The target is a SinR family protein from Bacteroidales. Its binding site comprises a short strand, neighbouring loops and parts of the surrounding helices, and the binder is a nanobody (VHH).

Target sequence: MNSFLVTYKLDNSTESYDDISSRLKNYPNWAKLFARTWIIRTSHSSKRVRDELADAIEGKGQIVVINITDSAWATYRINDTMLDWMKKNV

Starting nanobody: DVQLVESGGGLVQPGGSLRLSCAASGFTFSDYVMGWFRQAPGKEREFIGTISPGGGSTWYAVSEKGRFTISRDNSKNTLYLQMNSLRPEDTAVYYCARIVVVEGEFNTYYWGQGTLVTVSS

Every structure and outcome here is computed rather than measured. Residues are numbered sequentially along each chain, without an antibody scheme.

At the start, the binder's CDR3 loop lies along target Pro28 to Lys32 and reaches the helix bearing Thr81, Met82 and Trp85, while CDR2 and the framework add contacts nearby. Each mutant is built on the incumbent, the best design so far, and compared with it.

## Mutant 1: Phe106Leu

With Phe106Leu in CDR3, the binder is predicted to underperform the starting design, which stays the incumbent. Phe106 rests against target Ala31, Thr81, Met82 and Trp85, a largely nonpolar patch between strand and helix. The smaller leucine may fill it less well in this version of the loop, but the mutant has no reliable pose to confirm that.

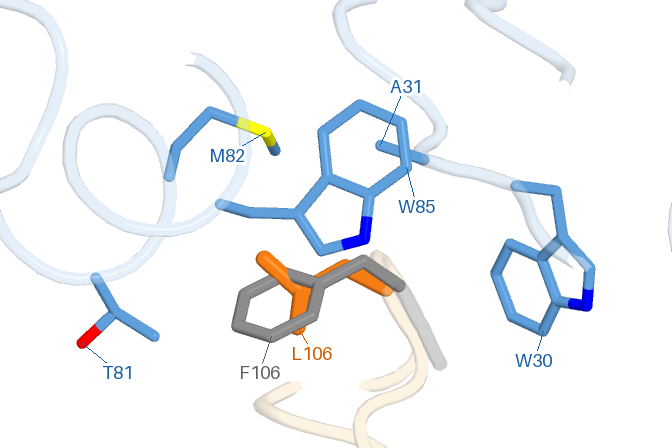
Phe106Leu beside target Ala31, Thr81, Met82 and Trp85, with the old side chain gray, the new one orange and target residues blue. The close-ups each come from a single predicted structure, whose polar contacts are dashed; the text counts only contacts that most of the models share.

## Mutant 2: Glu105Arg

The Glu105Arg mutant is predicted to bind more avidly than the incumbent, and replaces it. This CDR3 position keeps its main-chain hydrogen bond with target Lys32. Arginine's long side chain also hydrogen-bonds to the backbone of target Lys32 and Leu33 and lies against Met82. Unlike glutamate, it can donate to carbonyl oxygens, which plausibly outweighs binder Trp59 losing touch with target Tyr27 and His44.

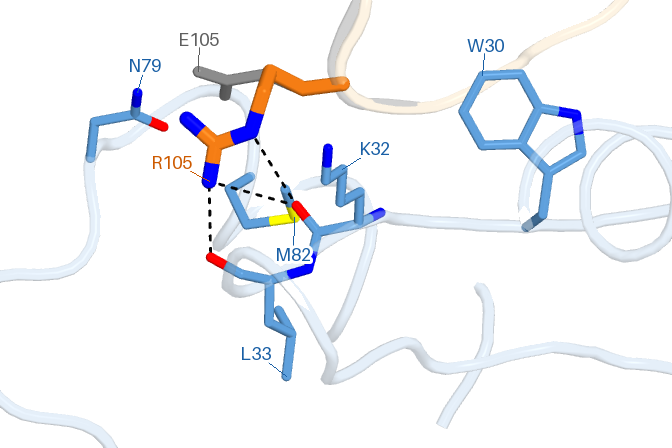
Glu105Arg with target Lys32, Leu33 and Met82.

## Mutant 3: Glu103Leu, Gly104Met, Phe106Leu

Predicted affinity for Glu103Leu, Gly104Met and Phe106Leu together shows a steep decline from the incumbent. Beforehand, Glu103 only grazes target Asn79 and Thr81, Gly104 brushes Trp30, and Phe106 fills the nonpolar patch. The mutant cannot be placed confidently, so lost packing cannot be separated from the loss of glycine's flexibility.

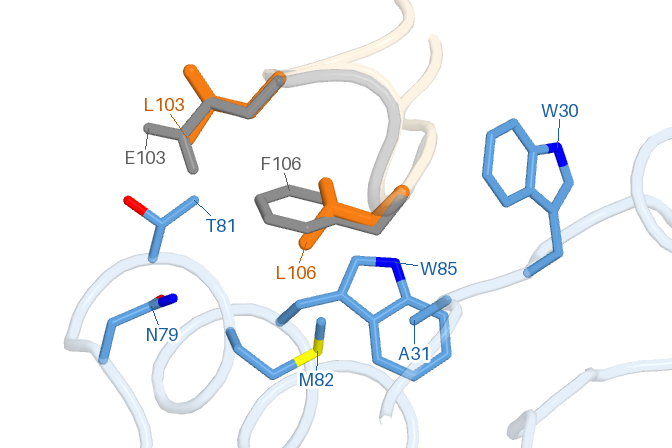
Phe106Leu and Glu103Leu near target Asn79, Thr81, Met82 and Trp85.

## Mutant 4: Arg105Trp

If the binder takes on Arg105Trp, its engagement with the target is expected to be severely impaired. No dependable pose emerges. A rigid indole probably cannot reproduce the hydrogen bonds that flexible arginine offers the backbone of target Lys32 and Leu33. Arg105 stays.

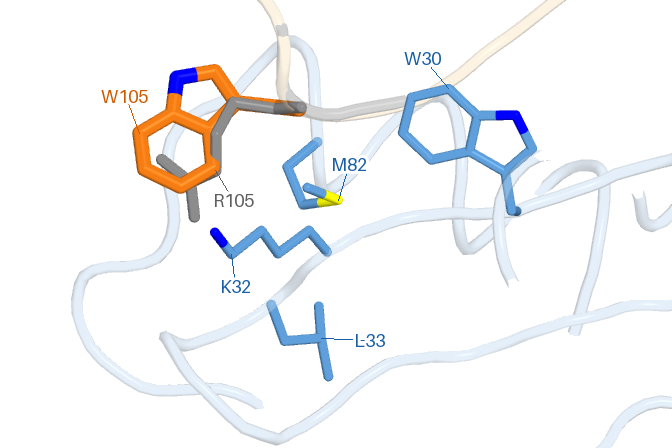
Arg105Trp beside target Lys32, Leu33 and Met82.

## Mutant 5: Ile99Gln, Phe106Leu, Thr108Tyr

Computed affinity following Ile99Gln, Phe106Leu and Thr108Tyr turns out higher, and all three CDR3 mutations enter the incumbent. Gln99 lightly touches target Trp30, where isoleucine had no lasting contact. Leu106 covers the same patch as phenylalanine, and position 108 has no steady partner before or after.

These contacts do not explain the gain, and no single mutation can be credited. Notice, though, that Phe106Leu loses on its own yet belongs to a winning combination here.

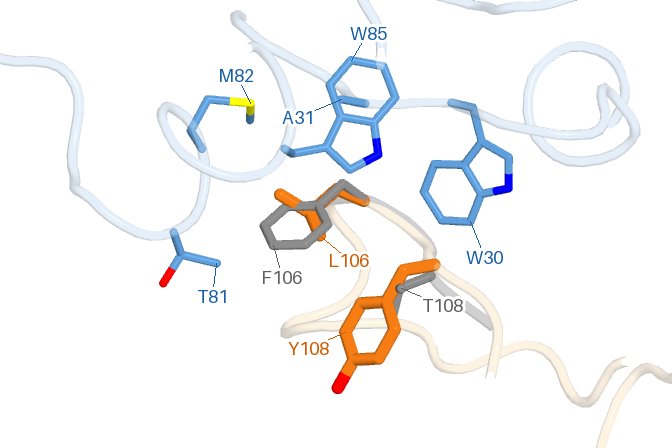
Phe106Leu and Thr108Tyr with target Ala31, Thr81, Met82 and Trp85.

## Mutant 6: Arg105Ile, Asn107Leu, Tyr109Met

With Arg105Ile, Asn107Leu and Tyr109Met, the binder is predicted to fall far below the incumbent. Each original side chain hydrogen-bonds to target backbone: Arg105 at Lys32 and Leu33, Asn107 at Pro28 and Trp30, and Tyr109 at Pro28. The nonpolar replacements cannot do this, which may be why no convincing complex forms in the model.

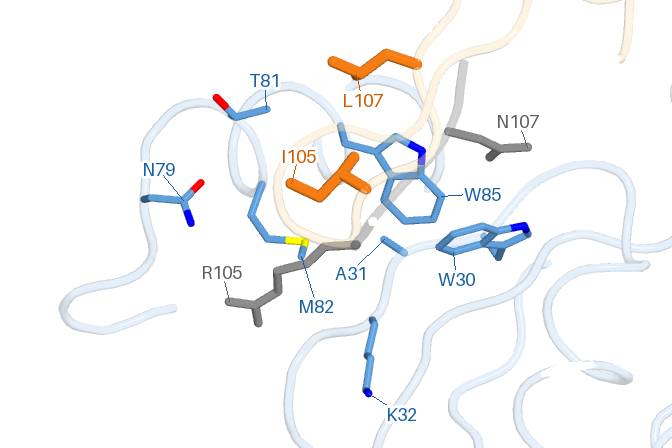
Arg105Ile and Asn107Leu near target Trp30, Lys32 and Trp85.

## Mutant 7: Tyr109Trp

The Tyr109Trp mutant is predicted to bind more tightly and becomes the incumbent. Tryptophan's ring NH can donate a hydrogen bond as tyrosine's hydroxyl does, and the bond to the backbone of target Pro28 survives. Position 109 stops packing against that proline, while framework Phe37 starts to. Binder Gln99 also gains a hydrogen bond to target Trp30, although binder Glu44 loses its salt bridge to target Arg41. The benefit may therefore come from the neighbours resettling.

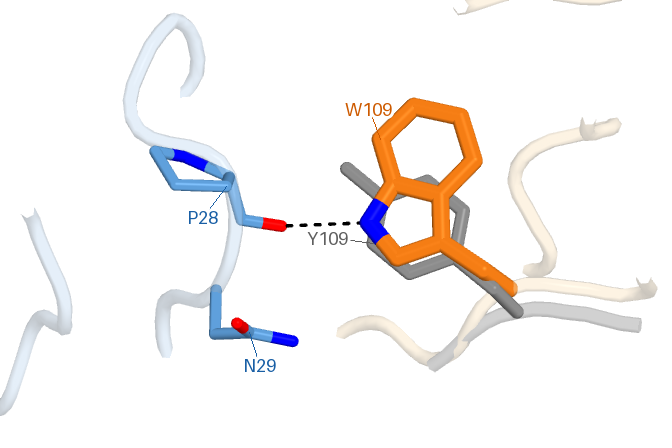
Tyr109Trp beside target Pro28 and Asn29.

## Mutant 8: Glu103Thr, Gly104Glu, Tyr108Thr

The affinity prediction for Glu103Thr, Gly104Glu and Tyr108Thr is a decline from the incumbent. Positions 103 and 104 make marginal contact at most, before or after. Tyr108, however, now lies against target Trp85 and Lys88 in the incumbent and hydrogen-bonds to the Trp85 backbone, whereas threonine scarcely reaches Trp85. That loss is a plausible cause, though this mutant does not isolate it.

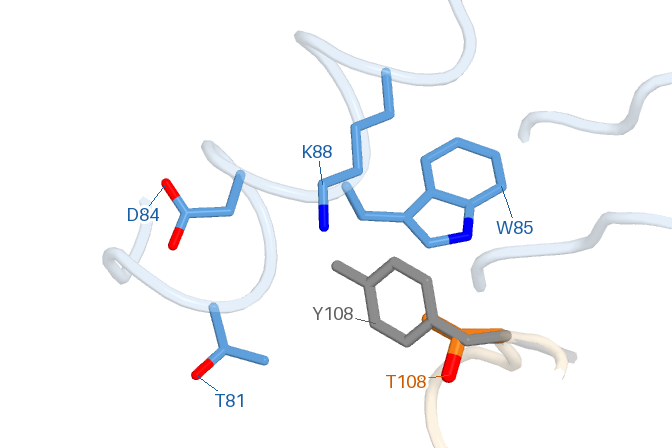
Tyr108Thr with target Thr81, Asp84, Trp85 and Lys88.

## Mutant 9: Gly104Tyr

If the binder acquires Gly104Tyr, its engagement is expected to weaken. Glycine skims target Lys25 and Trp30, while tyrosine finds no stable partner. Binder Glu44 regains target Arg41 and binder Glu103 settles against target Thr81, so the contacts hardly account for the decline. The loop may simply prefer glycine's conformational freedom.

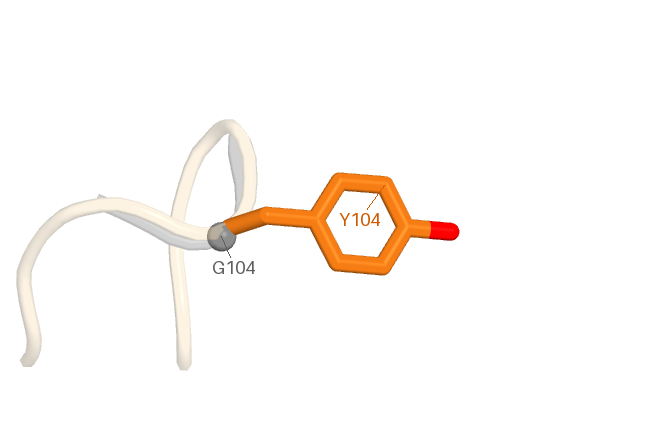
Gly104Tyr, with no target residue near enough to be drawn.

## Mutant 10: Tyr108Gln

Modelled affinity following Tyr108Gln comes out lower. Glutamine gives up the ring's packing against target Trp85 and Lys88, along with the bond to the Trp85 backbone, and binder Gln99 loses its bond to target Trp30. New contacts from binder Glu44 to target Met1 and Arg41, and from binder Trp59 to target Arg23, apparently do not compensate. This single mutation supports keeping Tyr108.

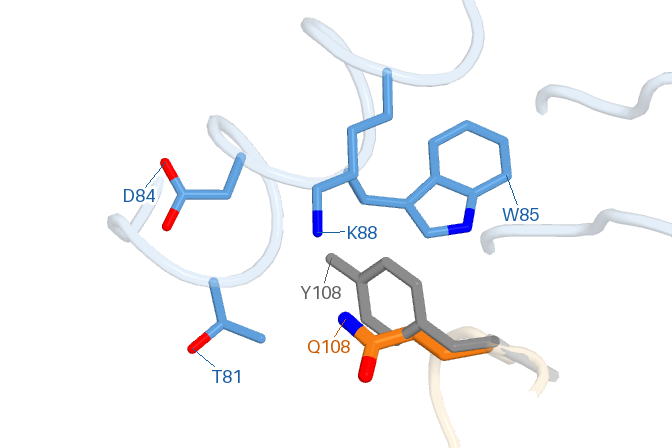
Tyr108Gln beside target Asp84, Trp85 and Lys88.

## Mutant 11: Trp59His, Asn107Ile, Trp109Phe

Carrying Trp59His, Asn107Ile and Trp109Phe, the binder is predicted to underperform the incumbent by a wide margin, and its placement is uncertain. Histidine shrinks the CDR2 ring that rests on target Asn26. Neither the isoleucine nor the phenylalanine side chain can hydrogen-bond to the backbone of target Pro28. Any of these changes could contribute.

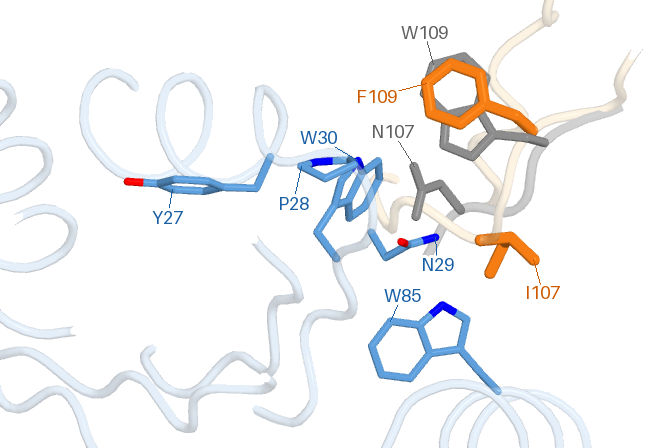
Asn107Ile and Trp109Phe laid onto the earlier design's pose, near target Pro28, Trp30 and Trp85.

## Mutant 12: Arg105Leu, Leu106Asn, Asn107Asp

The mutant combining Arg105Leu, Leu106Asn and Asn107Asp is expected to bind far less avidly than the incumbent. The pose shifts, with CDR3 slipping by one residue. Leu105 takes over the nonpolar patch, Asn106 inherits the main-chain pairing with target Trp30, and Asp107 forms a salt bridge with target Lys88.

Binder Thr50 and Ser57 gain hydrogen bonds to target Asn26, but the bonds to Lys32 and Leu33 vanish, as do contacts made by binder Phe37, Gln99 and Val102. The leucine and asparagine pair seems to find its usual place at the expense of the surrounding interface.

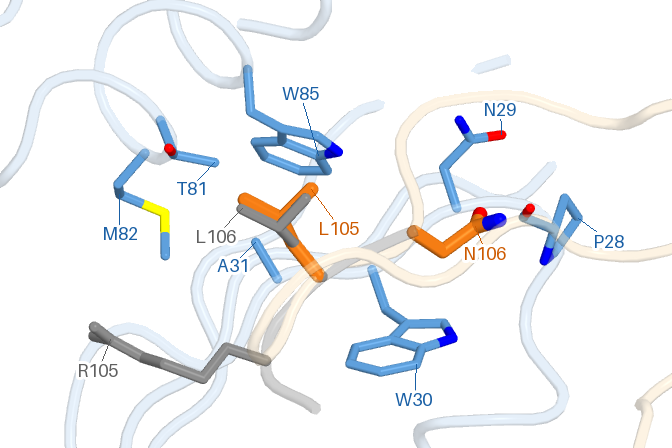
Arg105Leu and Leu106Asn with target Trp30, Ala31, Met82 and Trp85.

## Mutant 13: Asn107Trp

For Asn107Trp, predicted affinity drops sharply from the incumbent's. Asn107 nestles against target Trp30, bonding through its side chain to the backbone of Pro28 and Trp30, and through its main chain to Trp30 and Trp85. Tryptophan is probably too bulky to preserve this close network, and the mutant yields no trustworthy pose.

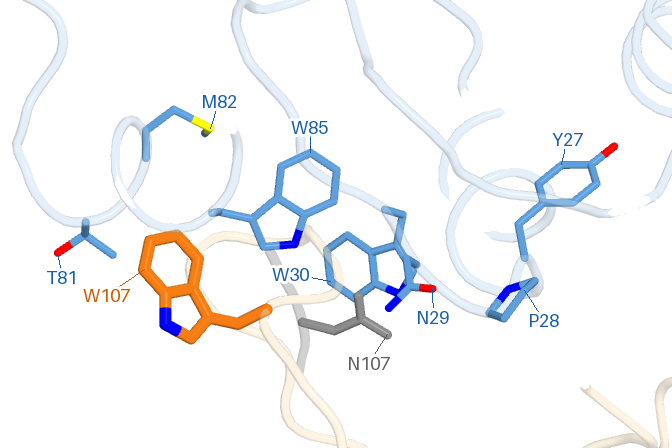
Asn107Trp overlaid on the earlier design's pose, among target Pro28, Asn29, Trp30 and Trp85.

## Mutant 14: Trp59Lys

If the binder adopts Trp59Lys in CDR2, its engagement is predicted to be greatly impaired. Lysine still lies against target Asn26 and even adds a hydrogen bond to it, while binder Gln99 loses its bond to target Trp30. These modest changes do not explain so large a drop. A broad, rigid ring may support the interface better than a flexible, charged chain.

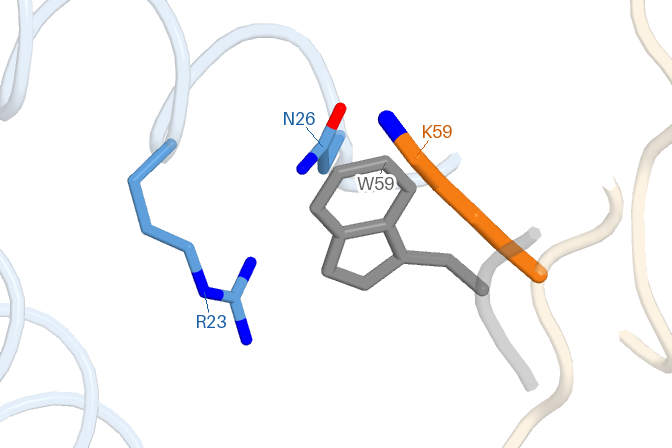
Trp59Lys beside target Arg23 and Asn26.

## Mutant 15: Gln99Phe, Arg105Glu, Tyr108Thr

Computed affinity after Gln99Phe, Arg105Glu and Tyr108Thr turns out much lower, with no reliable binding geometry. The mutations remove side chains that hydrogen-bond to target Trp30, to Lys32 and Leu33, and to Trp85, respectively. The result agrees with the earlier preference for Arg105 and Tyr108, but each mutation's share is unknown.

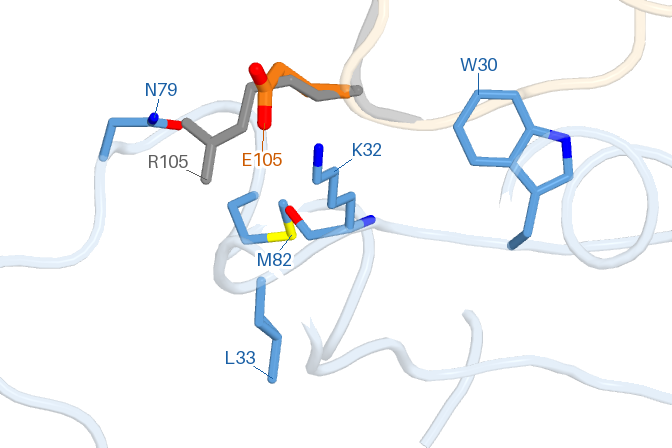
Arg105Glu near target Lys32, Leu33 and Met82.

## Mutant 16: Val102Thr, Gly104Ala, Arg105Phe

With Val102Thr, Gly104Ala and Arg105Phe, the binder is predicted to trail far behind the incumbent. Packing against target Thr81 largely passes from position 102 to Ala104. Phe105 keeps the main-chain bond with target Lys32 but lacks arginine's side-chain bonds to Lys32 and Leu33. Their loss may matter most, although the accompanying mutations leave this open.

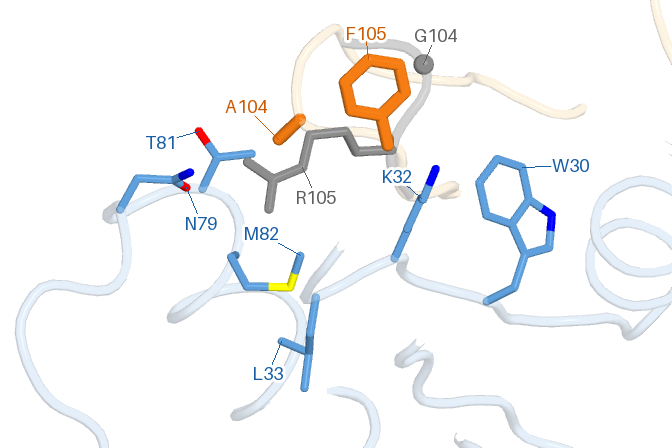
Arg105Phe and Gly104Ala with target Lys32, Leu33 and Thr81.

## Mutant 17: Tyr32Thr, Val102Ile, Asn107Ser

The mutant bearing Tyr32Thr, Val102Ile and Asn107Ser is expected to bind much more weakly than the incumbent. Binder position 32, in CDR1, has no steady contact either way, and Ile102 only brushes target Thr81, where valine packed. Ser107 retains the contacts with target Trp30 and Trp85 but loses the bond to the Pro28 backbone, perhaps because it is shorter. Binder Gln99 also loses its bond to target Trp30, and added packing by binder Trp59 and Trp109 does not rescue the design.

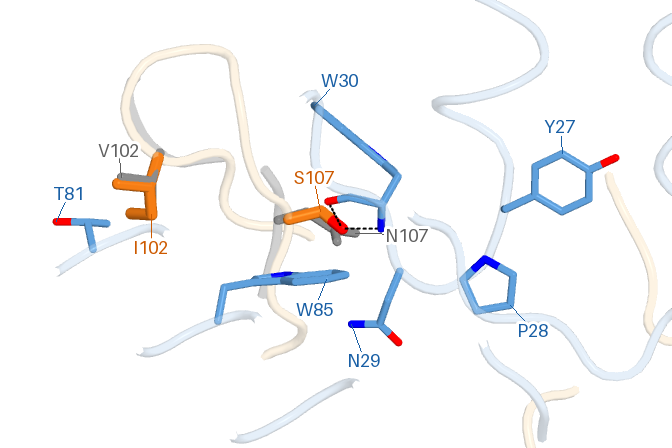
Asn107Ser and Val102Ile near target Pro28, Trp30, Thr81 and Trp85.

## Mutant 18: Asn107Tyr

The affinity prediction for Asn107Tyr is a large decline from the incumbent, and no pose is well supported. As with tryptophan, a large ring probably cannot stand in for the compact amide that bonds to the backbone of target Pro28 and Trp30, even though it carries a polar group.

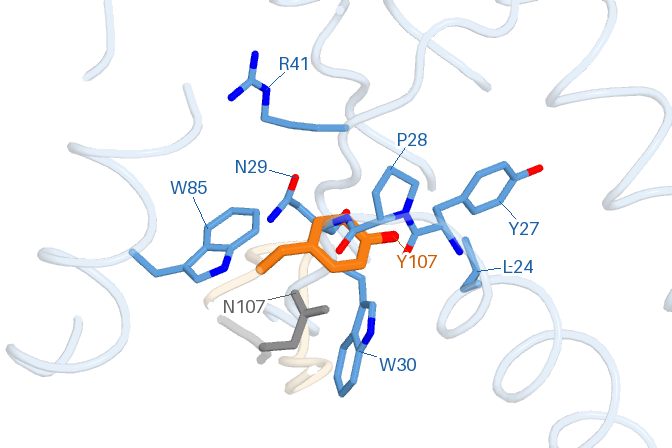
Asn107Tyr superimposed on the earlier design's pose, with target Tyr27, Pro28, Trp30 and Trp85.

## The resulting design

The best design is mutant 7, which carries Ile99Gln, Glu105Arg, Phe106Leu, Thr108Tyr and Tyr109Trp, all in CDR3. It is predicted to bind far better than the starting nanobody, with moderate confidence in the modelled interface.

Final sequence: DVQLVESGGGLVQPGGSLRLSCAASGFTFSDYVMGWFRQAPGKEREFIGTISPGGGSTWYAVSEKGRFTISRDNSKNTLYLQMNSLRPEDTAVYYCARQVVVEGRLNYWYWGQGTLVTVSS

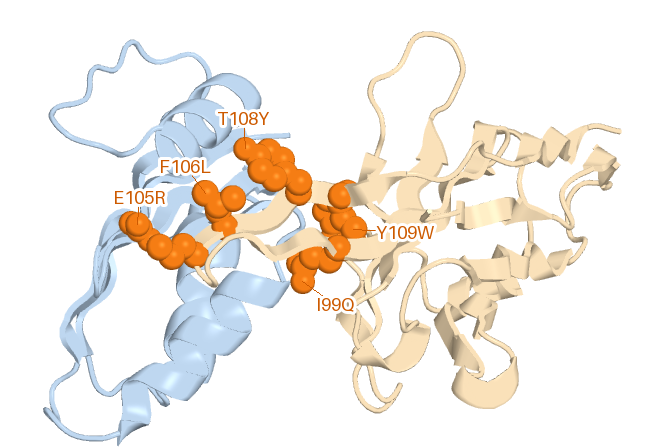
The whole final complex, with the target pale blue, the binder pale orange and side chains that differ from the start as orange spheres.

## What this target wants

The predictions favor a CDR3 that hydrogen-bonds to the target's backbone between Pro28 and Leu33. On the binder, that means a long donor, arginine, at 105, a compact amide, asparagine, at 107, and an aromatic donor at 109, where tryptophan outranks tyrosine.

Around these, the models favor a hydrophobic residue at 106 for the patch formed by target Ala31, Thr81, Met82 and Trp85, with leucine's success depending on the rest of the loop. They also prefer tyrosine at 108 against target Trp85 and Lys88, tryptophan at 59 against target Asn26, and glycine at 104. Binder Gln99 and Val101 meet target Trp30, and framework Phe37 and Phe47 cover target Pro28, though none is tested alone.

The predictions argue against large rings at 107, tryptophan or glutamate at 105, lysine at 59, and combinations that strip the loop's hydrogen-bonding side chains or shift its register. Extra contacts at the rim are not predicted to make up for disturbing this core.